# Fitting a minibinder to an NTF2 family protein

A tyrosine, with its broad ring and polar tip, stands out on one strand of our target, a nuclear transport factor 2 (NTF2) family protein from Rhodoblastus. A 78-residue minibinder lays two helices across this strand and its neighbors. Every structure and binding outcome here is a computer prediction, not a laboratory measurement.

Target: MTQNDLRGFLPDDPDRLQSDFVRQALDARSDLEKFMGFFHDDATIAIVGGIYDYAFSGVYRGRENILALLRRIDAEIEMSDHRILNLVVDGDKIALRRSTLVRHRGTAAARRLILGNLATMRDGKVAELHEYVDTAWLKKMSGADD

Starting binder: MEESFGWAIMDIVPKFEGENPADVAVQAAWIQVRLKKRGIKKKDRYPLRLKILEKVLGKDEEVIDKVVESYVEKARKN

Co-folded model of the target and the binder:
């Protein structure tokens, strides 16, 4: 059913450029130097994990800290096939619900996860990003059940 | 100074423990955008977001929009 397709979600949205921006950023996610180009040098990322003490949860400020975070994540997790499920745009605010195939490199466990991203844009780049993810499966996938 | 979009949503996510935080965050953002576009002032949007989300979490966007409209009409009359 295509009625909930994000393309149909946008007919009254003046920010089609923001939709293109999101697609381009997701497509660039595996190329961290290119991906960081979508962010201001002083941007922040907050990863909001569920109820578990998840190693990647926290607030990361600035290009170097964000890049270090993403390298840590990519060392443990292979992400692919990013699909936009819902996109809400209001001026400089973007809310994204996405589906991403996630595979743990050490255990080969895999699952398609639903992630949420809330972004504040400034001059065409991300100034602030909150990422919401259910970390219970990610923790179990890594074998850290203690 | 105005509260950032992401920080306003972060207060709501913990209130729905056991739910997928991505769903909570994005549907809360959807509701806030709709309330704002309908002219609901910031102080009134806070309590309405939570009340509406409790009713519609996990529902289709059509259901969300219908419920939002119902509360907008109530809020404008009060």
């Amino acid at each position: 059913m295509t009625q909930n397709d994000l393309r149909g979600f946008l007919p009254d949205d003046p920010d089609r450029l923001q939709s293109d921006f999101v697609r381009q950023a997701l497509d660039a996610r595996s190329d961290l130097e290119k991906f960081m180009g979508f962010f201001h040098d002083d941007a922040t990322i907050a990863i909001v994990g569920g109820i578990y003490d998840y190693a990647f949860s926290g607030v990361y400020r600035g290009r170097e800290n964000i890049l270090a975070l993403l390298r840590r994540i990519d060392a443990e997790i292979e992400m692919s096939d990013h699909r936009i499920l819902n996109l809400v745009v209001d001026g400089d605010k973007i809310a994204l619900r996405r589906s991403t195939l996630v595979r743990h490199r050490g255990t080969a466990a895999a699952r398609r996860l639903i992630l949420g991203n809330l972004a504040t844009m400034r001059d065409g780049k991300v100034a602030e990003l909150h990422e919401y993810v259910d970390t219970a499966w990610l923790k179990k996938m890594s074998g850290a059940d203690d | 100074m105005e509260e950032s979009f992401g920080w306003a949503i972060m207060d709501i996510v913990p209130k729905f423990e056991g739910e997928n935080p991505a769903d909570v965050a994005v549907q809360a953002a959807w509701i806030q955008v709709r309330l704002k576009k309908r002219g609901i002032k910031k102080k009134d949007r806070y309590p309405l977001r939570l009340k509406i989300l409790e009713k519609v979490l996990g529902k289709d966007e059509e259901v969300i929009d219908k419920v939002v409209e119902s509360y907008v009409e109530k809020a404008r009359k009060n």

Each variant is built on the running best and compared with it.

## 1. G6L

Problem: Suppose G6L goes into the binder's first helix. What happens to binding?

Solution: It likely improves. Gly6 only grazes the target, whereas leucine nestles against target Leu118, Ala119, Glu128 and His130, probably filling space that glycine leaves empty. This variant becomes the running best.

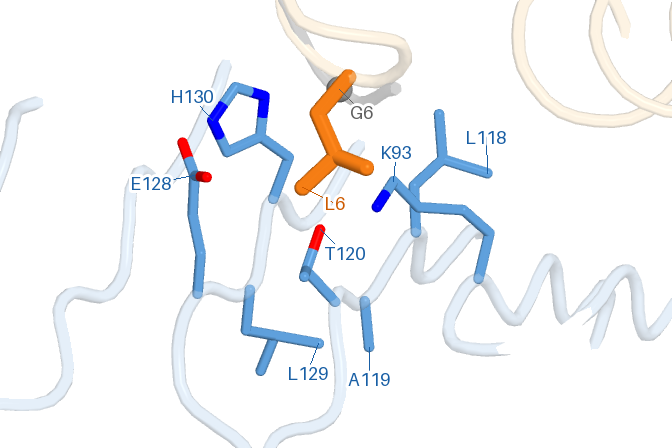
G6L by target Leu118, Ala119, Glu128 and His130, with the old side chain gray, the new one orange and target residues blue. Only one of the repeated predictions is pictured each time, with dashes for its possible hydrogen bonds; some don't hold up in repeat predictions, and the text doesn't count them.

## 2. V33I

Problem: Say whether V33I, in the second helix, raises predicted binding.

Solution: It doesn't; binding is flat. Valine touches target Val88 and Asp90, while isoleucine, though larger, touches only Asp90. The binder keeps valine.

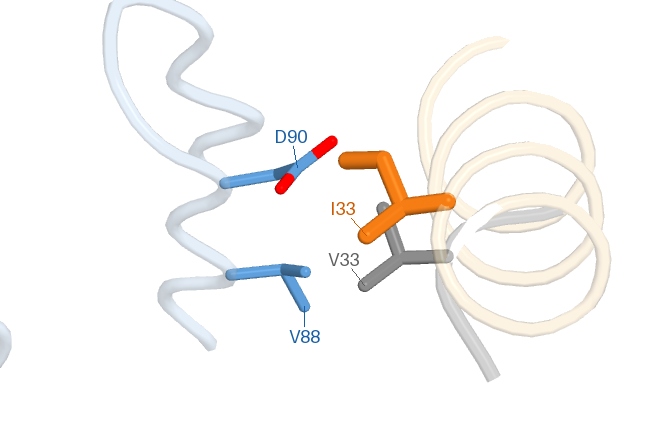
V33I beside target Val88 and Asp90.

## 3. V33K and K36R

Problem: Would V33K with K36R hurt how the binder sticks?

Solution: No, they are predicted to help. The pose shifts, and Lys33 lies along target Val88, Val89 and Asp90, hydrogen-bonding to the Val89 backbone. Arg36 retains the salt bridge to target Asp90. Lysine's long stem and polar tip seem suited to this strand, though the swaps share the credit. Both carry forward.

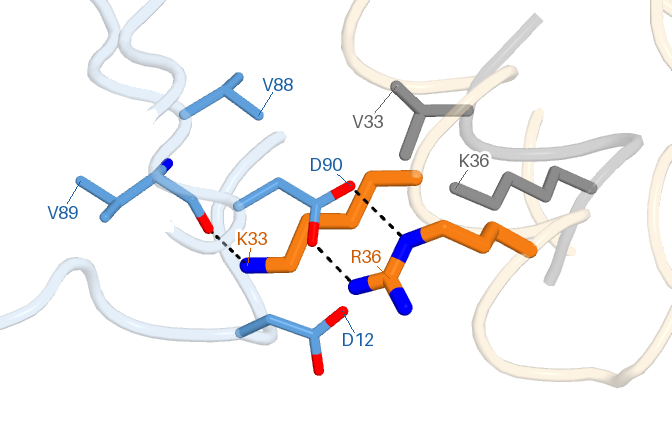
V33K and K36R near target Val88, Val89 and Asp90.

## 4. M10Y and R49I

Problem: Suppose we introduce M10Y and R49I. How does binding respond?

Solution: It is expected to improve. Like methionine, binder Tyr10 touches target Val48 and makes a backbone hydrogen bond to target Tyr132. Position 49, in the third helix, has no lasting target contact either way. Binder Arg36 settles against target Asp90, but the contacts don't clearly explain the gain. Both swaps join the running best.

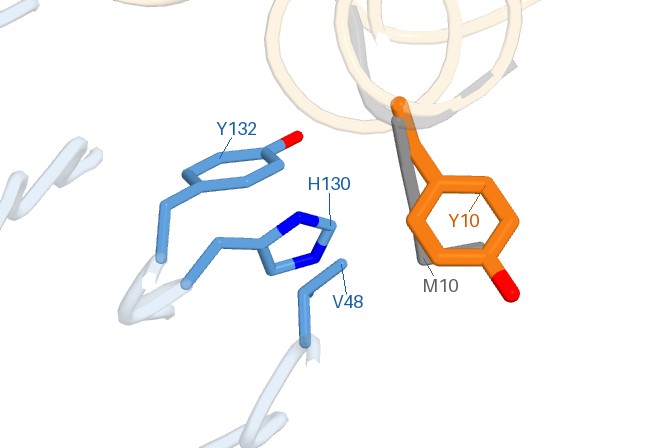
M10Y with target Val48, His130 and Tyr132.

## 5. A25V and K55E

Problem: Say whether A25V with K55E strengthens binding.

Solution: It doesn't; predicted binding drops. Binder Ala25 fits against target Leu118 and Tyr132, but valine keeps only Tyr132. Position 55 stays off the interface. The pose moves, gaining second-helix contacts while binder Leu6 and Trp7 lose some of theirs. Valine may be too bulky here, though K55E could contribute. Neither is kept.

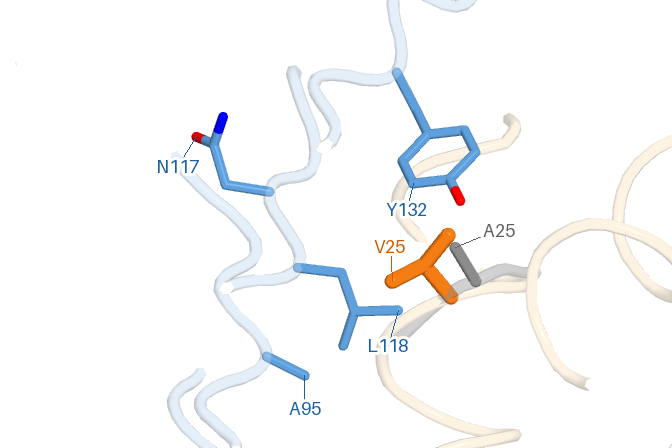
A25V near target Leu118 and Tyr132.

## 6. V26I

Problem: Would V26I weaken the binder's hold?

Solution: No, it likely has no real effect. Valine rests on target Arg97, and isoleucine also reaches Asn86, Val88, Ala95 and Leu96. Meanwhile binder Ala25 loses target Leu118, perhaps offsetting the gain. Valine stays.

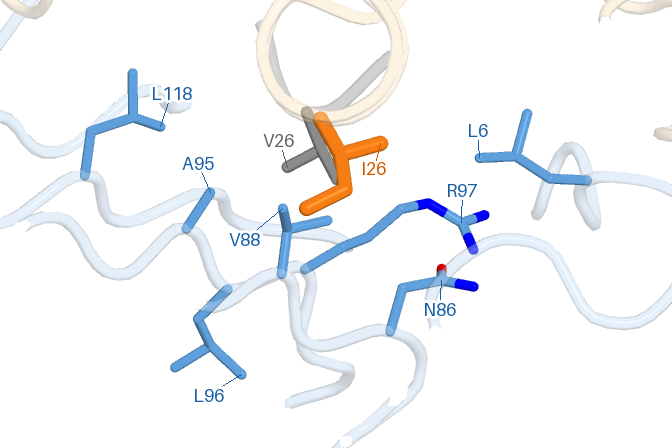
V26I among target Asn86, Val88, Ala95, Leu96 and Arg97.

## 7. I31F and L57Q

Problem: Suppose the binder takes I31F and L57Q. What happens to binding?

Solution: Probably little change at all. Neither residue at position 31 steadily engages the target, and Gln57, in a binder loop, merely brushes target Arg7. The running best stands.

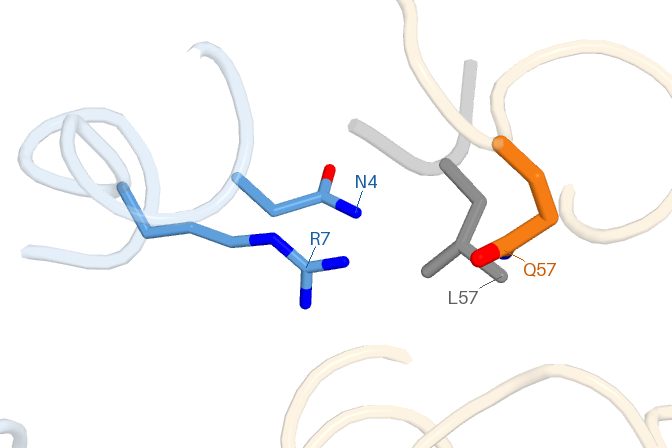
L57Q near target Asn4 and Arg7.

## 8. Q32E and R36A

Problem: Say whether Q32E with R36A improves binding.

Solution: It doesn't; modelled binding stays level. Ala36 gives up the salt bridge to target Asp90. Glu32 forms one with target Lys93, but also sits near the like-charged Asp90, which glutamine only skimmed. Gains and losses may cancel, and the pair is set aside.

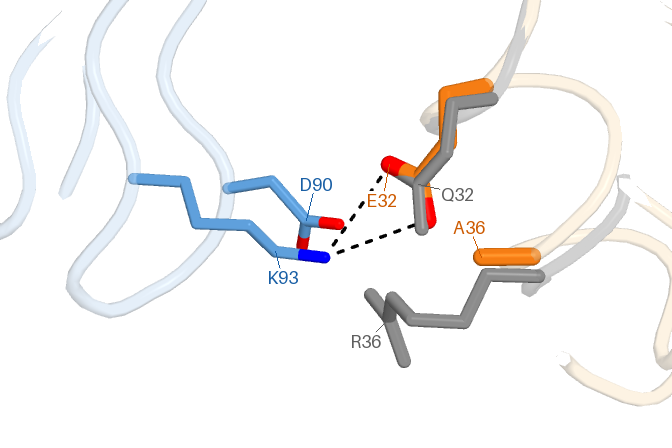
Q32E and R36A by target Asp90 and Lys93.

## 9. I31R and E61S

Problem: Would I31R with E61S hurt binding?

Solution: Yes, they are predicted to hurt badly. The variant has no reliable docked arrangement. Binder Ile31 has no stable target contact, and Glu61, in the fourth helix, only skims target Arg7, Gly8 and Phe9, so the contacts don't explain the loss. Both swaps are dropped.

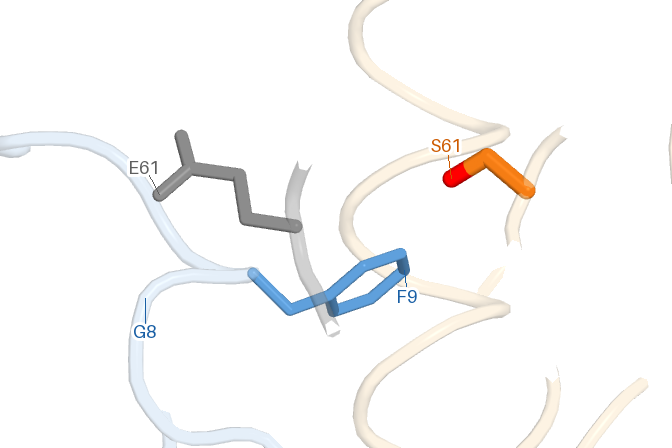
E61S near target Gly8 and Phe9, with the variant laid onto the earlier design's pose.

## 10. N20D

Problem: Suppose N20D enters the loop before the second helix. How does binding fare?

Solution: It probably weakens sharply. Asparagine brushes target Ile114, whereas aspartate forms a salt bridge with target Arg97. The binder shifts: its Leu6 loses target Glu128 and His130, and its Tyr10 loses Val48. The new bridge may pull the first helix out of place, and asparagine stays.

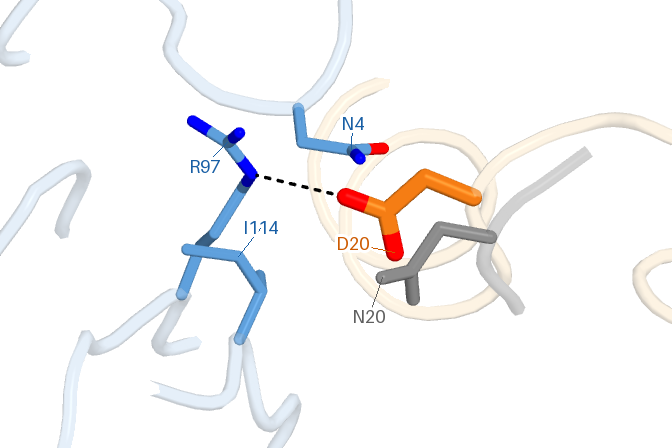
N20D with target Arg97 and Ile114.

## 11. K33N

Problem: Say whether K33N raises binding.

Solution: It doesn't; it lowers predicted binding greatly. Asparagine hydrogen-bonds to target Asp90 but loses Val88 and Val89, including the backbone bond, and the pose shifts. It seems to offer neither lysine's reach nor the nonpolar surface of valine and isoleucine. Lysine remains.

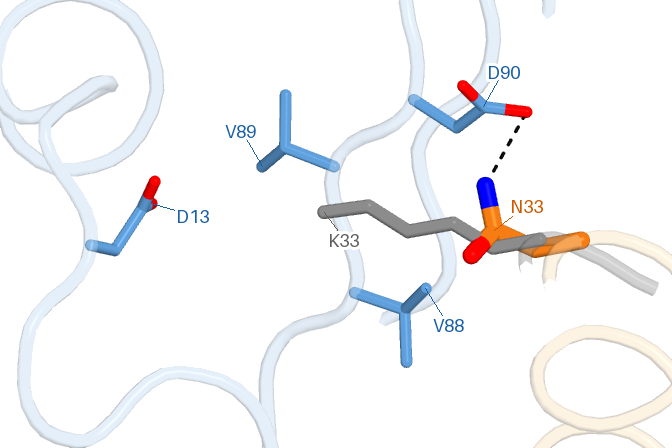
K33N beside target Val88, Val89 and Asp90.

## 12. W30F

Problem: Would W30F loosen the binder's grip?

Solution: No, likely not to any real extent. Tryptophan spans target Phe9, Pro11 and Val88, while the smaller ring keeps only Val88, suggesting that the loop contacts are dispensable. With nothing gained, tryptophan stays.

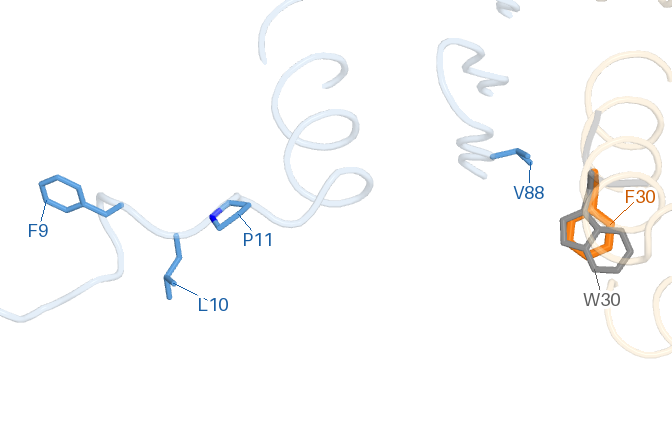
W30F near target Phe9, Pro11 and Val88.

## 13. W7L and A22Y

Problem: Suppose W7L and A22Y arrive together. What becomes of binding?

Solution: It is expected to fall steeply. No dependable pose emerges. Leucine cannot make binder Trp7's hydrogen bond to target Glu128, and tyrosine may crowd the spot where Ala22 meets target Ile114 and Leu115. Either could be responsible, and neither is kept.

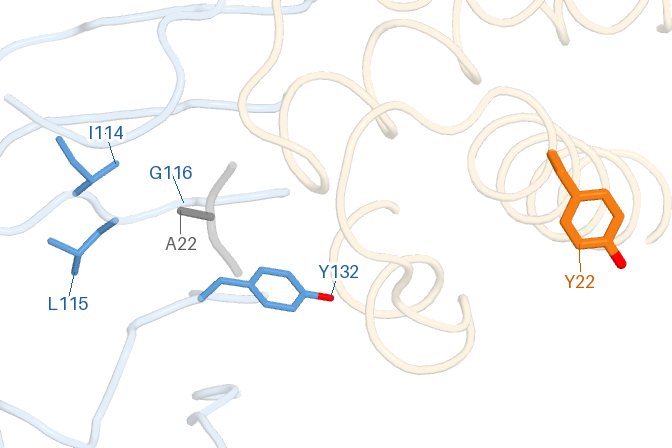
A22Y near target Ile114 and Leu115, with the variant laid onto the earlier design's pose.

## 14. Y10L and I31A

Problem: Say whether Y10L with I31A strengthens binding.

Solution: It doesn't; computed binding is far weaker. Leu10 touches target Val48 and Tyr132 but lacks the backbone hydrogen bond that methionine and tyrosine make. Ala31 has no steady target contact, though trimming isoleucine could disturb the binder's own fold. The cause is unresolved, and the running best holds.

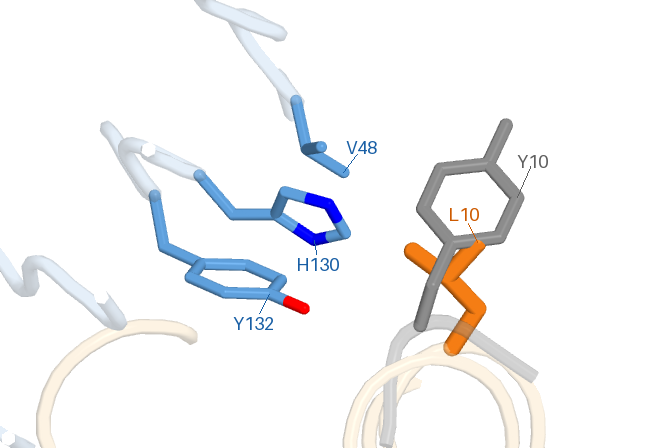
Y10L with target Val48, His130 and Tyr132.

## 15. Y10F and E19H

Problem: Would Y10F with E19H hurt binding?

Solution: No, little effect is predicted. Phe10 preserves the contact with target Val48 and the backbone bond to Tyr132, and adds Ile51. Binder loop position 19 stays clear of the target. Tyrosine's hydroxyl looks unnecessary, but the running best is unchanged.

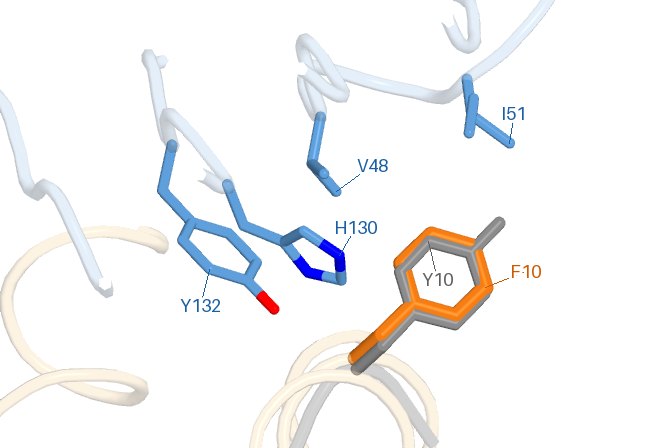
Y10F among target Val48, Ile51 and Tyr132.

## 16. I9E

Problem: Suppose I9E is made in the first helix. What happens to binding?

Solution: It likely becomes much weaker. Isoleucine leans on target Leu118, while glutamate finds no steady partner. The pose moves, and binder Leu6 loses target Leu118, Ala119 and Glu128. A charge probably fits poorly on this greasy patch, so isoleucine stays.

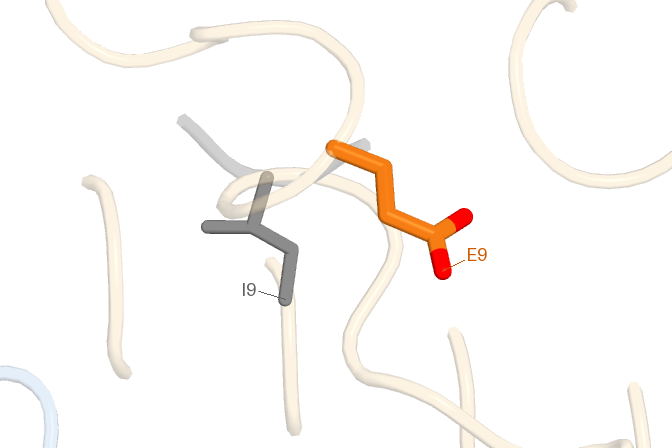
I9E, with the old binder laid onto the new pose and no target residue close enough to draw.

## 17. F5I and I9L

Problem: Say whether F5I with I9L raises binding.

Solution: It doesn't; it lowers predicted binding. Binder position 5 still touches target Lys93 and position 9 still meets Leu118, yet the pose shifts. Side-chain shape may matter, but the contacts don't settle it. Neither swap is kept.

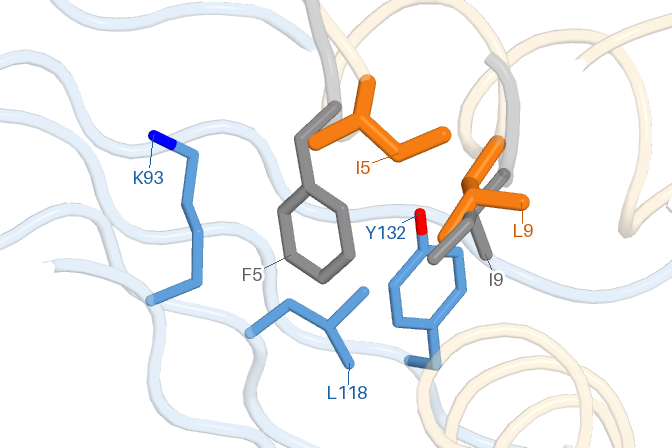
F5I and I9L near target Lys93, Leu118 and Tyr132.

## What this target wants

The overall best is variant 4, carrying G6L, M10Y, V33K, K36R and R49I. It is predicted to bind far better than the starting design, with a confidently modelled interface.

Final binder: MEESFLWAIYDIVPKFEGENPADVAVQAAWIQKRLRKRGIKKKDRYPLILKILEKVLGKDEEVIDKVVESYVEKARKN

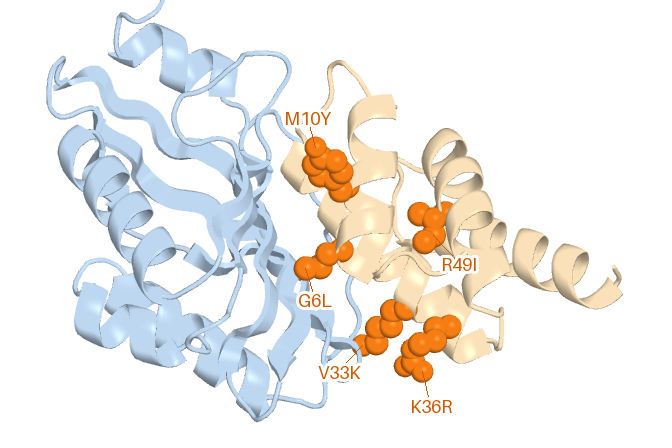
The final complex, with the target pale blue, the binder pale orange and side chains that differ from the start as orange spheres.

On the binder's first helix, the predictions favor nonpolar Leu6 and Ile9 against target Leu118, and a ring at position 10 beside target Val48, with its backbone bonded to Tyr132. Binder Phe5 and Trp7 are worth retaining, though neither is tested alone.

On the second helix, they favor small residues at 22 and 25, also judged only from paired swaps. Binder Asp23 pairs with target Arg97, position 26 accepts valine or isoleucine, and position 30 accepts tryptophan or phenylalanine. Lys33 and Arg36 together suit the target strand around Asp90.

The clearest things to avoid are glutamate at binder position 9, aspartate at 20 and asparagine at 33. In these models, an extra contact or salt bridge is worth little if it unseats the rest of the interface.